Side-chain edits in a nanobody against a Caballeronia glutaredoxin family protein

The target is a glutaredoxin family protein from Caballeronia: MTSASGAPFVLYGRAWCHLCEDMRAELEPIAAHHGKAIEWIDIDEDPLLEARYDERVPVLTLDGVELCQYRLDPRAVYAALGAREP

The starting nanobody, numbered sequentially rather than by an antibody scheme: QVQLQESGGGLVQPGGSLRLSCAASGFPFSSYDMYWVRQAPEKGLEWVSTIEASDGSTYYKDSVKGRFTVSRDNAKNTLYLQMNSLKPEDAAQYYCATLDLSYSYKSYRGQGTQVTVSS

Predicted structure:
Amino acid sequence: MTSASGAPFVLYGRAWCHLCEDMRAELEPIAAHHGKAIEWIDIDEDPLLEARYDERVPVLTLDGVELCQYRLDPRAVYAALGAREP
Amino acid sequence: QVQLQESGGGLVQPGGSLRLSCAASGFPFSSYDMYWVRQAPEKGLEWVSTIEASDGSTYYKDSVKGRFTVSRDNAKNTLYLQMNSLKPEDAAQYYCATLDLSYSYKSYRGQGTQVTVSS
């Protein structure tokens, strides 16, 4: 059994959301390089998430801490990973 | 094990009142935002109210504002919903719920309690 180091990135978004697709695409190579999984969560599938994130997607978190919303913030991502931005 | 058990549902006339309770166990209740959601027949699950753990702030769906009041008693691990001026459209199965966002998303919901509003 493999044990991933720490929590996955969690990306809250919804279907047919260009900003959500853009953030995911930008995050994928960074996550892959650092061995981090990305968990995609569609907020429309849970009314509690919809109430929390409705006008805010996409929202990226790690360990329950919001890193950025709308567009990827690479500085925040690398800081959360404890890594230097290339 | 997270456990949530709702009670207090029943049959009331339009304009009547009910108070729902939710007994919680298996998690640090006082540290978690709590939610009421409901589901009417042939409809999806609908958010009704939130009470935040941090400062007790409360939020309501527009259609219930001024009629419903959410509260919590952290010493008793119990969530409440006071429902006044009930309307036929409020008839539904009511659930208390919570979210765990600390690692990966996970939501929890009880079995529900039925509220029926007869005309």
């Amino acid at each position: 059994m493999t044990s991933a180091s720490g929590a996955p990135f969690v990306l809250y978004g919804r279907a047919w959301c260009h900003l959500c697709e853009d953030m995911r695409a930008e995050l994928e190579p960074i996550a892959a390089h650092h061995g981090k999984a990305i968990e995609w969560i569609d907020i429309d599938e849970d009314p509690l998430l919809e109430a929390r994130y409705d006008e805010r997607v996409p929202v990226l978190t790690l360990d329950g801490v919001e890193l950025c919303q709308y567009r990827l913030d690479p500085r925040a991502v690398y800081a959360a990973l404890g890594a230097r931005e290339p | 094990q997270v456990q949530l058990q709702e009670s207090g549902g029943g049959l009331v006339q339009p304009g009547g009142s009910l108070r729902l309770s939710c007994a919680a166990s298996g998690f640090p209740f006082s540290s978690y935002d709590m939610y009421w959601v409901r589901q009417a027949p042939e409809k999806g699950l609908e958010w009704v109210s939130t009470i935040e753990a941090s400062d007790g702030s409360t939020y309501y769906k527009d259609s219930v504002k001024g009629r419903f009041t959410v509260s919590r008693d952290n010493a008793k691990n119990t969530l409440y919903l006071q429902m006044n001026s009930l309307k036929p459209e409020d008839a539904a199965q009511y659930y208390c719920a919570t979210l765990d966002l600390s690692y990966s998303y996970k939501s929890y919901r009880g079995q529900g309690t039925q509220v029926t509003v007869s005309s």

All structures and effects described here are computed predictions, and none has been confirmed by experiment.

1. T98L, in the binder's CDR3, is predicted to bind worse than the starting sequence. T98 only grazes target L48, and with leucine there the model cannot place the binder reliably. A larger hydrophobic group beside a target leucine sounds attractive, but threonine's branched shape or hydroxyl may matter more to the base of the loop. The start remains the parent sequence, the design on which the next edit is made.

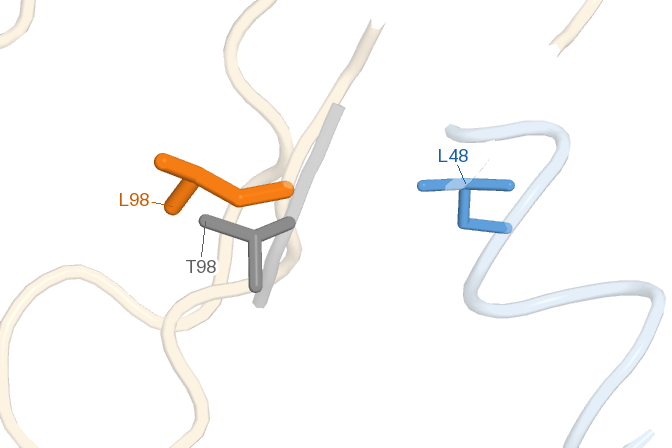
T98L beside target L48, with the old side chain in gray, the new one in orange and the target in blue. Only one of the repeated predictions is pictured each time, with dashes for its possible hydrogen bonds; only those that persist from model to model count as bonds in the text.

2. Y105T, further along CDR3, makes the candidate far less likely to bind, by the model. The binder's Y105 lies against target Y12, I41, D46 and L49 and hydrogen-bonds to D46. No dependable complex emerges with threonine, whose short, polar side chain probably covers this largely hydrophobic patch poorly.

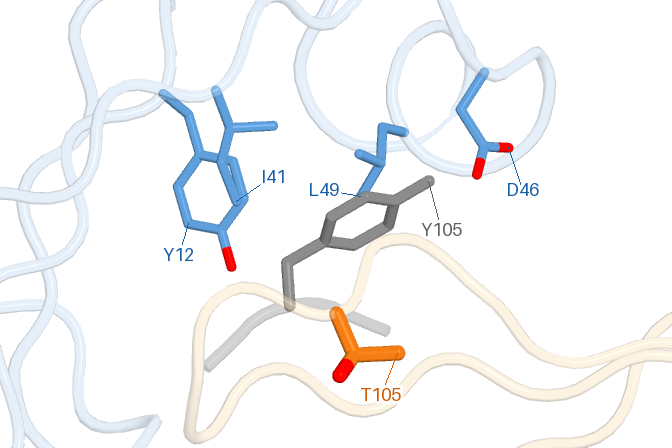
Y105T with target Y12, I41, D46 and L49.

3. With Y105L, the binder is predicted to bind far worse. Leucine is hydrophobic, but it lacks the ring that rests on the target patch and cannot offer a side-chain hydrogen bond to D46. The binding arrangement becomes uncertain, which suggests that hydrophobicity alone is not enough here.

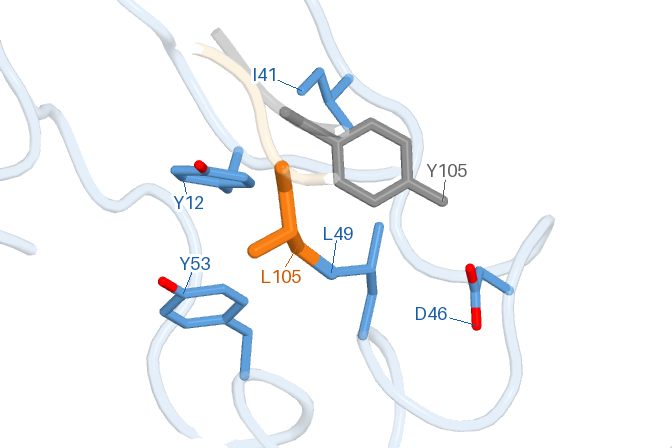
Y105L among target Y12, I41, D46, L49 and Y53.

4. The CDR3 edit S102T is predicted to bind worse. Serine makes only glancing contact with the target loop residues D63 and G64, and the threonine candidate has no trustworthy placement. The contacts do not explain the loss, though branching next to the backbone could restrict the loop's shape.

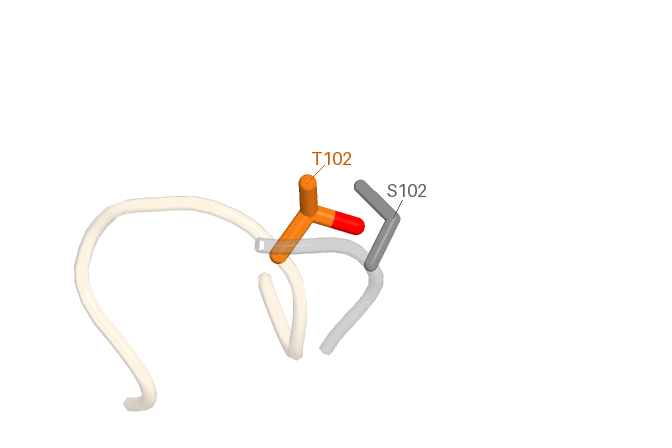
S102T on the binder, with no target residue near enough to be drawn.

5. Y105P is predicted to bind better and enters the parent sequence. Proline keeps the packing against target Y12, I41 and L49 while giving up tyrosine's contact and hydrogen bond with D46, so that bond appears dispensable. Since threonine and leucine both fare badly, neither smaller size nor hydrophobicity accounts for the gain. More likely, proline's ring holds the backbone in a shape that suits the patch while presenting a compact nonpolar surface.

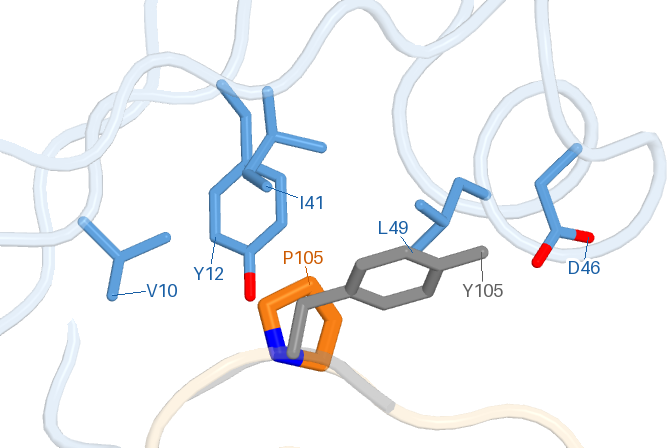
Y105P with target V10, Y12, I41, D46 and L49.

6. L101K/S107R, both in CDR3, leaves the candidate far less likely to bind, by the model. In the parent sequence, L101 rests against target R52 and S107 hydrogen-bonds to target D46; the edited binder finds no well-defined position. Lysine may be repelled by R52, and arginine may be too long for serine's place despite the acidic partner. Either edit could be responsible.

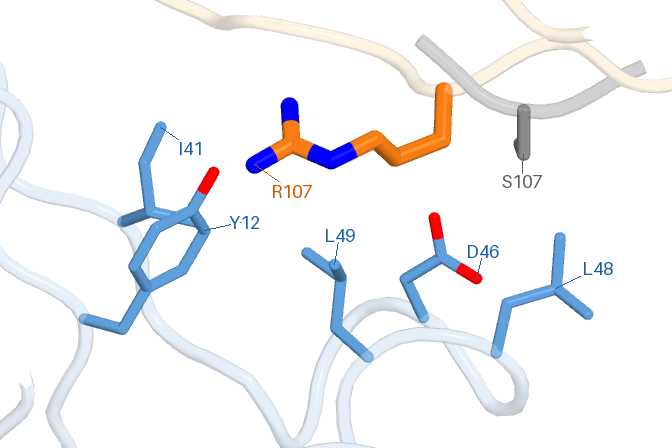
S107R with target Y12, I41, D46, L48 and L49.

7. Y103G, in CDR3, gives a candidate that is predicted to bind better, and it is carried forward. Tyrosine leans on target A7, whereas glycine merely brushes target V10 and Y12. Added contact therefore does not explain the gain. Removing the bulky ring may let the loop settle more comfortably, a reminder that a side chain can touch the target without helping.

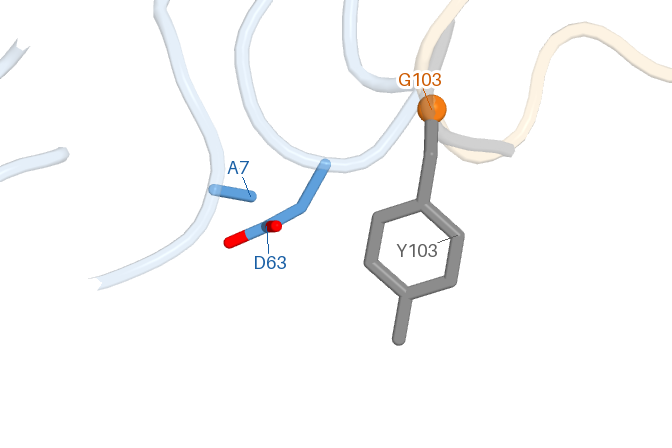
Y103G near target A7 and D63.

8. D33Y/S104R, spanning CDR1 and CDR3, is predicted to bind far worse. The parent sequence has a salt bridge from D33 to target R52 and a hydrogen bond from S104 to target E39, and the model settles on no reliable complex once both are replaced. Losing the negative charge opposite R52 is a plausible cause. Arginine could in principle pair with E39, but its own effect cannot be separated here.

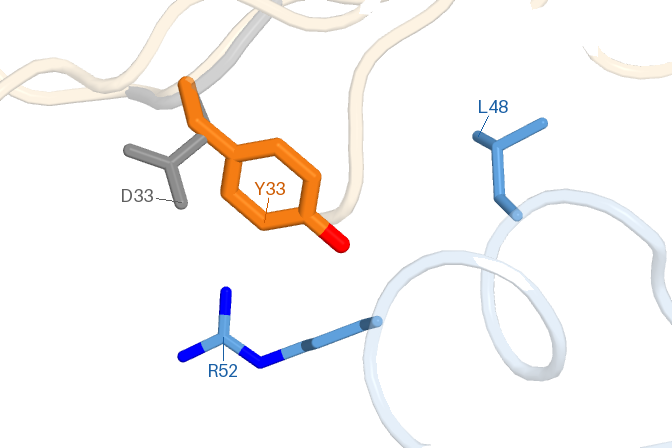
D33Y, overlaid on the parent sequence's pose, with target L48 and R52.

9. G103S/S104I is more likely to bind, by the model, and both edits join the parent sequence. S103 stays at the fringe, just skimming target A7, P8, V10 and Y12. I104 trades serine's hydrogen bond to target E39 for packing against P8 and E39. A proline ring and the carbon stem of a glutamate can both accommodate a nonpolar neighbor, so the trade makes chemical sense, although neither edit can be credited alone.

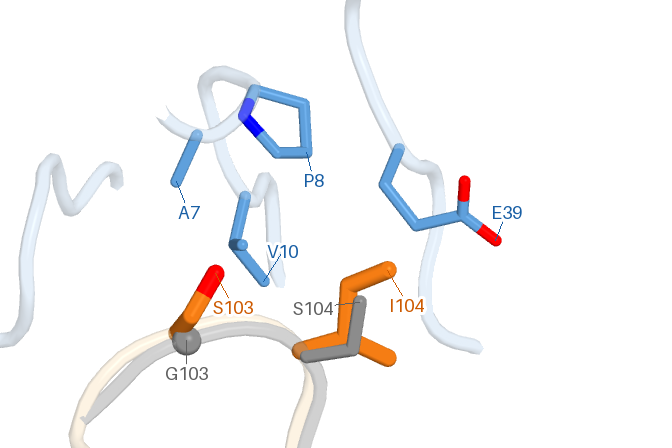
G103S and S104I with target A7, P8, V10 and E39.

10. After the CDR3 edit L99Y, the binder is predicted to bind far worse. L99 nestles against L48 and L49 on the target helix, in a typical cluster of leucines. With tyrosine, the placement is too uncertain to read contacts from. Its longer, rigid, hydroxyl-tipped side chain probably does not fit the space leucine fills.

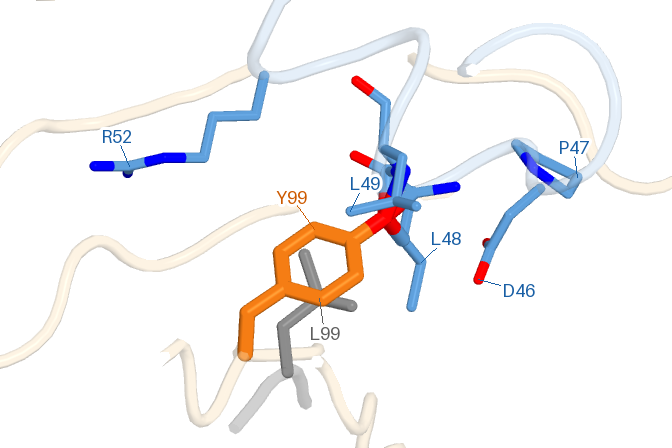
L99Y with target D46, P47, L48, L49 and R52.

11. Y35W/S103Q is far less likely to bind, by the model. In CDR1, W35 still meets target L48 as tyrosine does, and Q103 now presses against target A7 where serine hardly reaches. These contacts show no obvious defect. Both edits add bulk and may disturb how the binder seats, but the loss cannot be assigned to one of them.

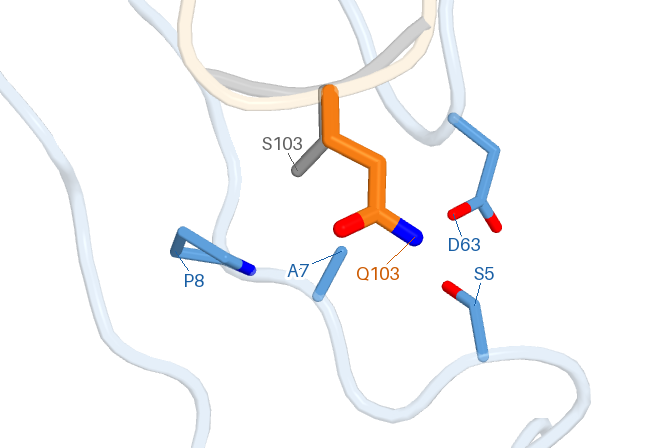
S103Q with target S5, A7, P8 and D63.

12. T98D is predicted to bind far worse than the parent sequence. Threonine again has only marginal contact with target L48, and aspartate leaves the model without a credible arrangement. A charge near that leucine may be costly. Because a nonpolar replacement also loses ground, the broader inference is that T98 supports the shape of CDR3.

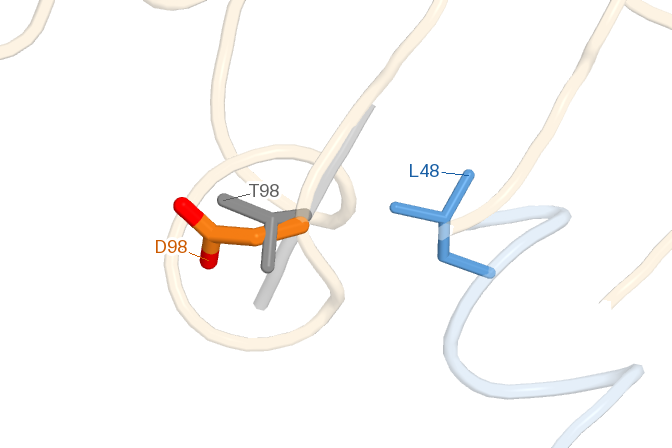
T98D, superimposed on the parent sequence's pose, beside target L48.

13. The S103W candidate is predicted to bind worse. Unlike the lightly touching serine, tryptophan lies across target G6, A7 and P8, and the residue makes a backbone hydrogen bond to target D63. Elsewhere, binder L101 gains a backbone-to-backbone hydrogen bond with target G64 and binder P105 reaches target V10, but the backbone bond that binder S102 makes with G64 in the parent sequence is lost. The loop seems to shift around the large ring, and the new contacts apparently do not repay that shift. This agrees with the gain on removing tyrosine here.

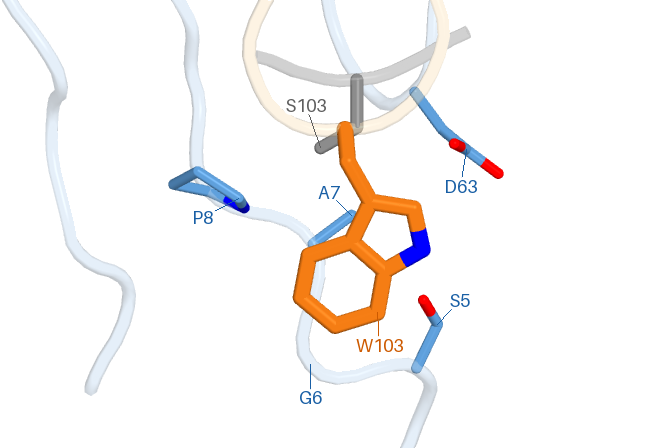
S103W with target S5, G6, A7, P8 and D63.

14. L101V/S107F makes binding far less likely, by the model, and yields no convincing complex. Valine may be too short to reproduce leucine's contact with target R52, while phenylalanine adds bulk and removes the hydroxyl available to target D46. As in candidate 6, these two positions change together, so their separate importance stays unresolved.

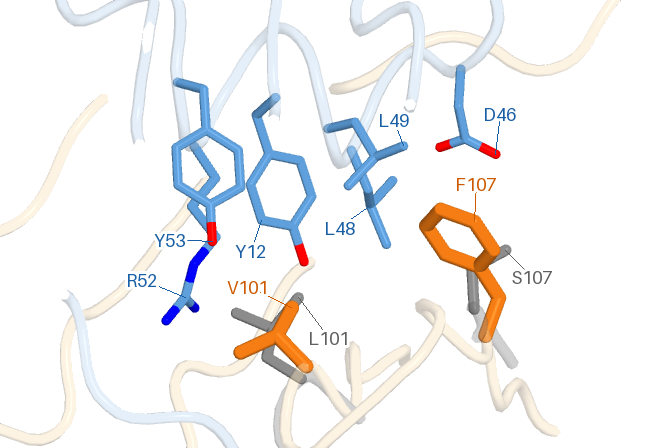
L101V and S107F with target Y12, D46, L48, L49, R52 and Y53.

15. I104W is predicted to bind far worse. Isoleucine touches both P8 and E39 on the target, whereas tryptophan keeps only E39. The broad, flat ring probably cannot tuck in beside P8 the way a compact aliphatic group does.

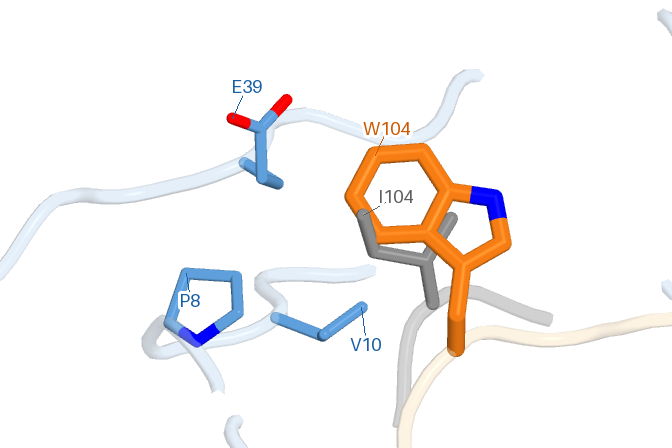
I104W with target P8, V10 and E39.

16. With Y35F/S102M, the candidate is less likely to bind, by the model. F35 retains the packing on target L48, and M102 retains the backbone-to-backbone hydrogen bond with target G64, so the contacts leave the decline unexplained. Each edit removes a hydroxyl, but this pair cannot show whether either one matters.

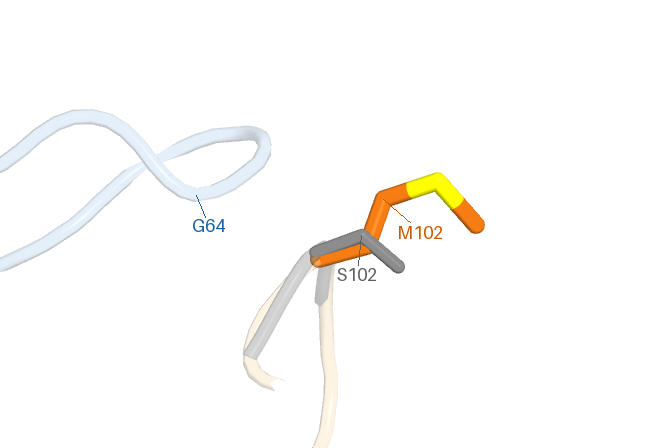
S102M next to target G64.

17. I104Y is predicted to bind worse. Tyrosine keeps target E39 and picks up target I41, but loses P8. Both aromatic replacements thus give up P8 and fall behind isoleucine, which suggests that this contact, or the compact shape that permits it, is valuable. The I41 contact may be why tyrosine costs less than tryptophan.

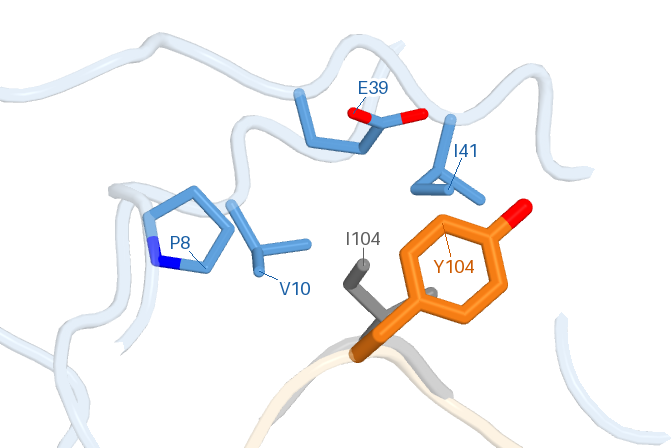
I104Y with target P8, V10, E39 and I41.

18. D33K leaves the binder far less likely to bind, by the model. Aspartate's salt bridge with target R52 gives way to a positive lysine close to the same positive arginine. Turning attraction into repulsion is the likely cause, and this single edit supports the suspicion about D33 raised by candidate 8.

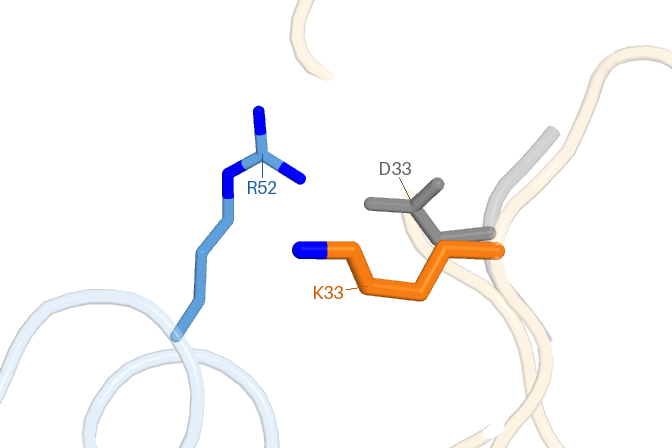
D33K facing target R52.

The best design overall is candidate 9, which carries Y103S/S104I/Y105P relative to the start and is predicted to bind far better than it, with a confidently modelled interface.

Its sequence is: QVQLQESGGGLVQPGGSLRLSCAASGFPFSSYDMYWVRQAPEKGLEWVSTIEASDGSTYYKDSVKGRFTVSRDNAKNTLYLQMNSLKPEDAAQYYCATLDLSSIPKSYRGQGTQVTVSS

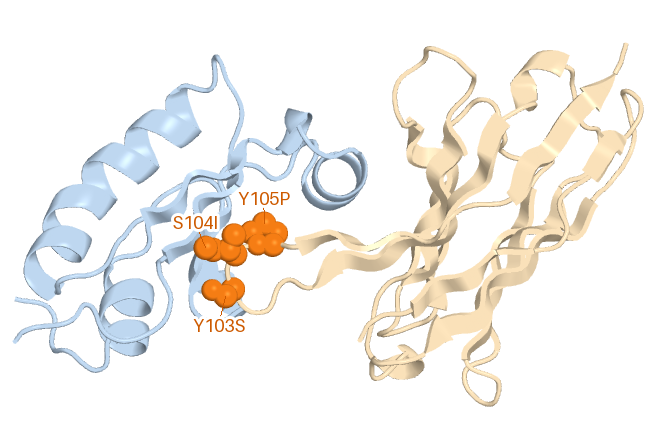
The whole final complex, with the target in pale blue, the binder in pale orange and the side chains that differ from the start as orange spheres.

For this target, the predictions favor a binder that covers the helix from P47 to R52 with nonpolar side chains. Binder Y35, A97 and L99 gather around target L48, L99 also reaches L49, and the unedited framework residues L45 and W47 meet target P47 and A51. Target R52 is best served by an acidic residue at binder position 33, with L101 alongside. Binder S107 supplies a small hydrogen-bonding partner for target D46.

In the middle of CDR3, the model prefers compact residues: proline at 105 against target Y12, I41 and L49, isoleucine at 104 against target P8 and E39, glycine or serine at 103, and serine at 102, whose backbone bonds to target G64. It also prefers keeping binder T98, despite its scant contact. The predictions argue against a positive charge at 33, aromatic bulk at 99, 103 or 104, and threonine or leucine at 105. Throughout this loop, they favor a fitting shape over a larger side chain.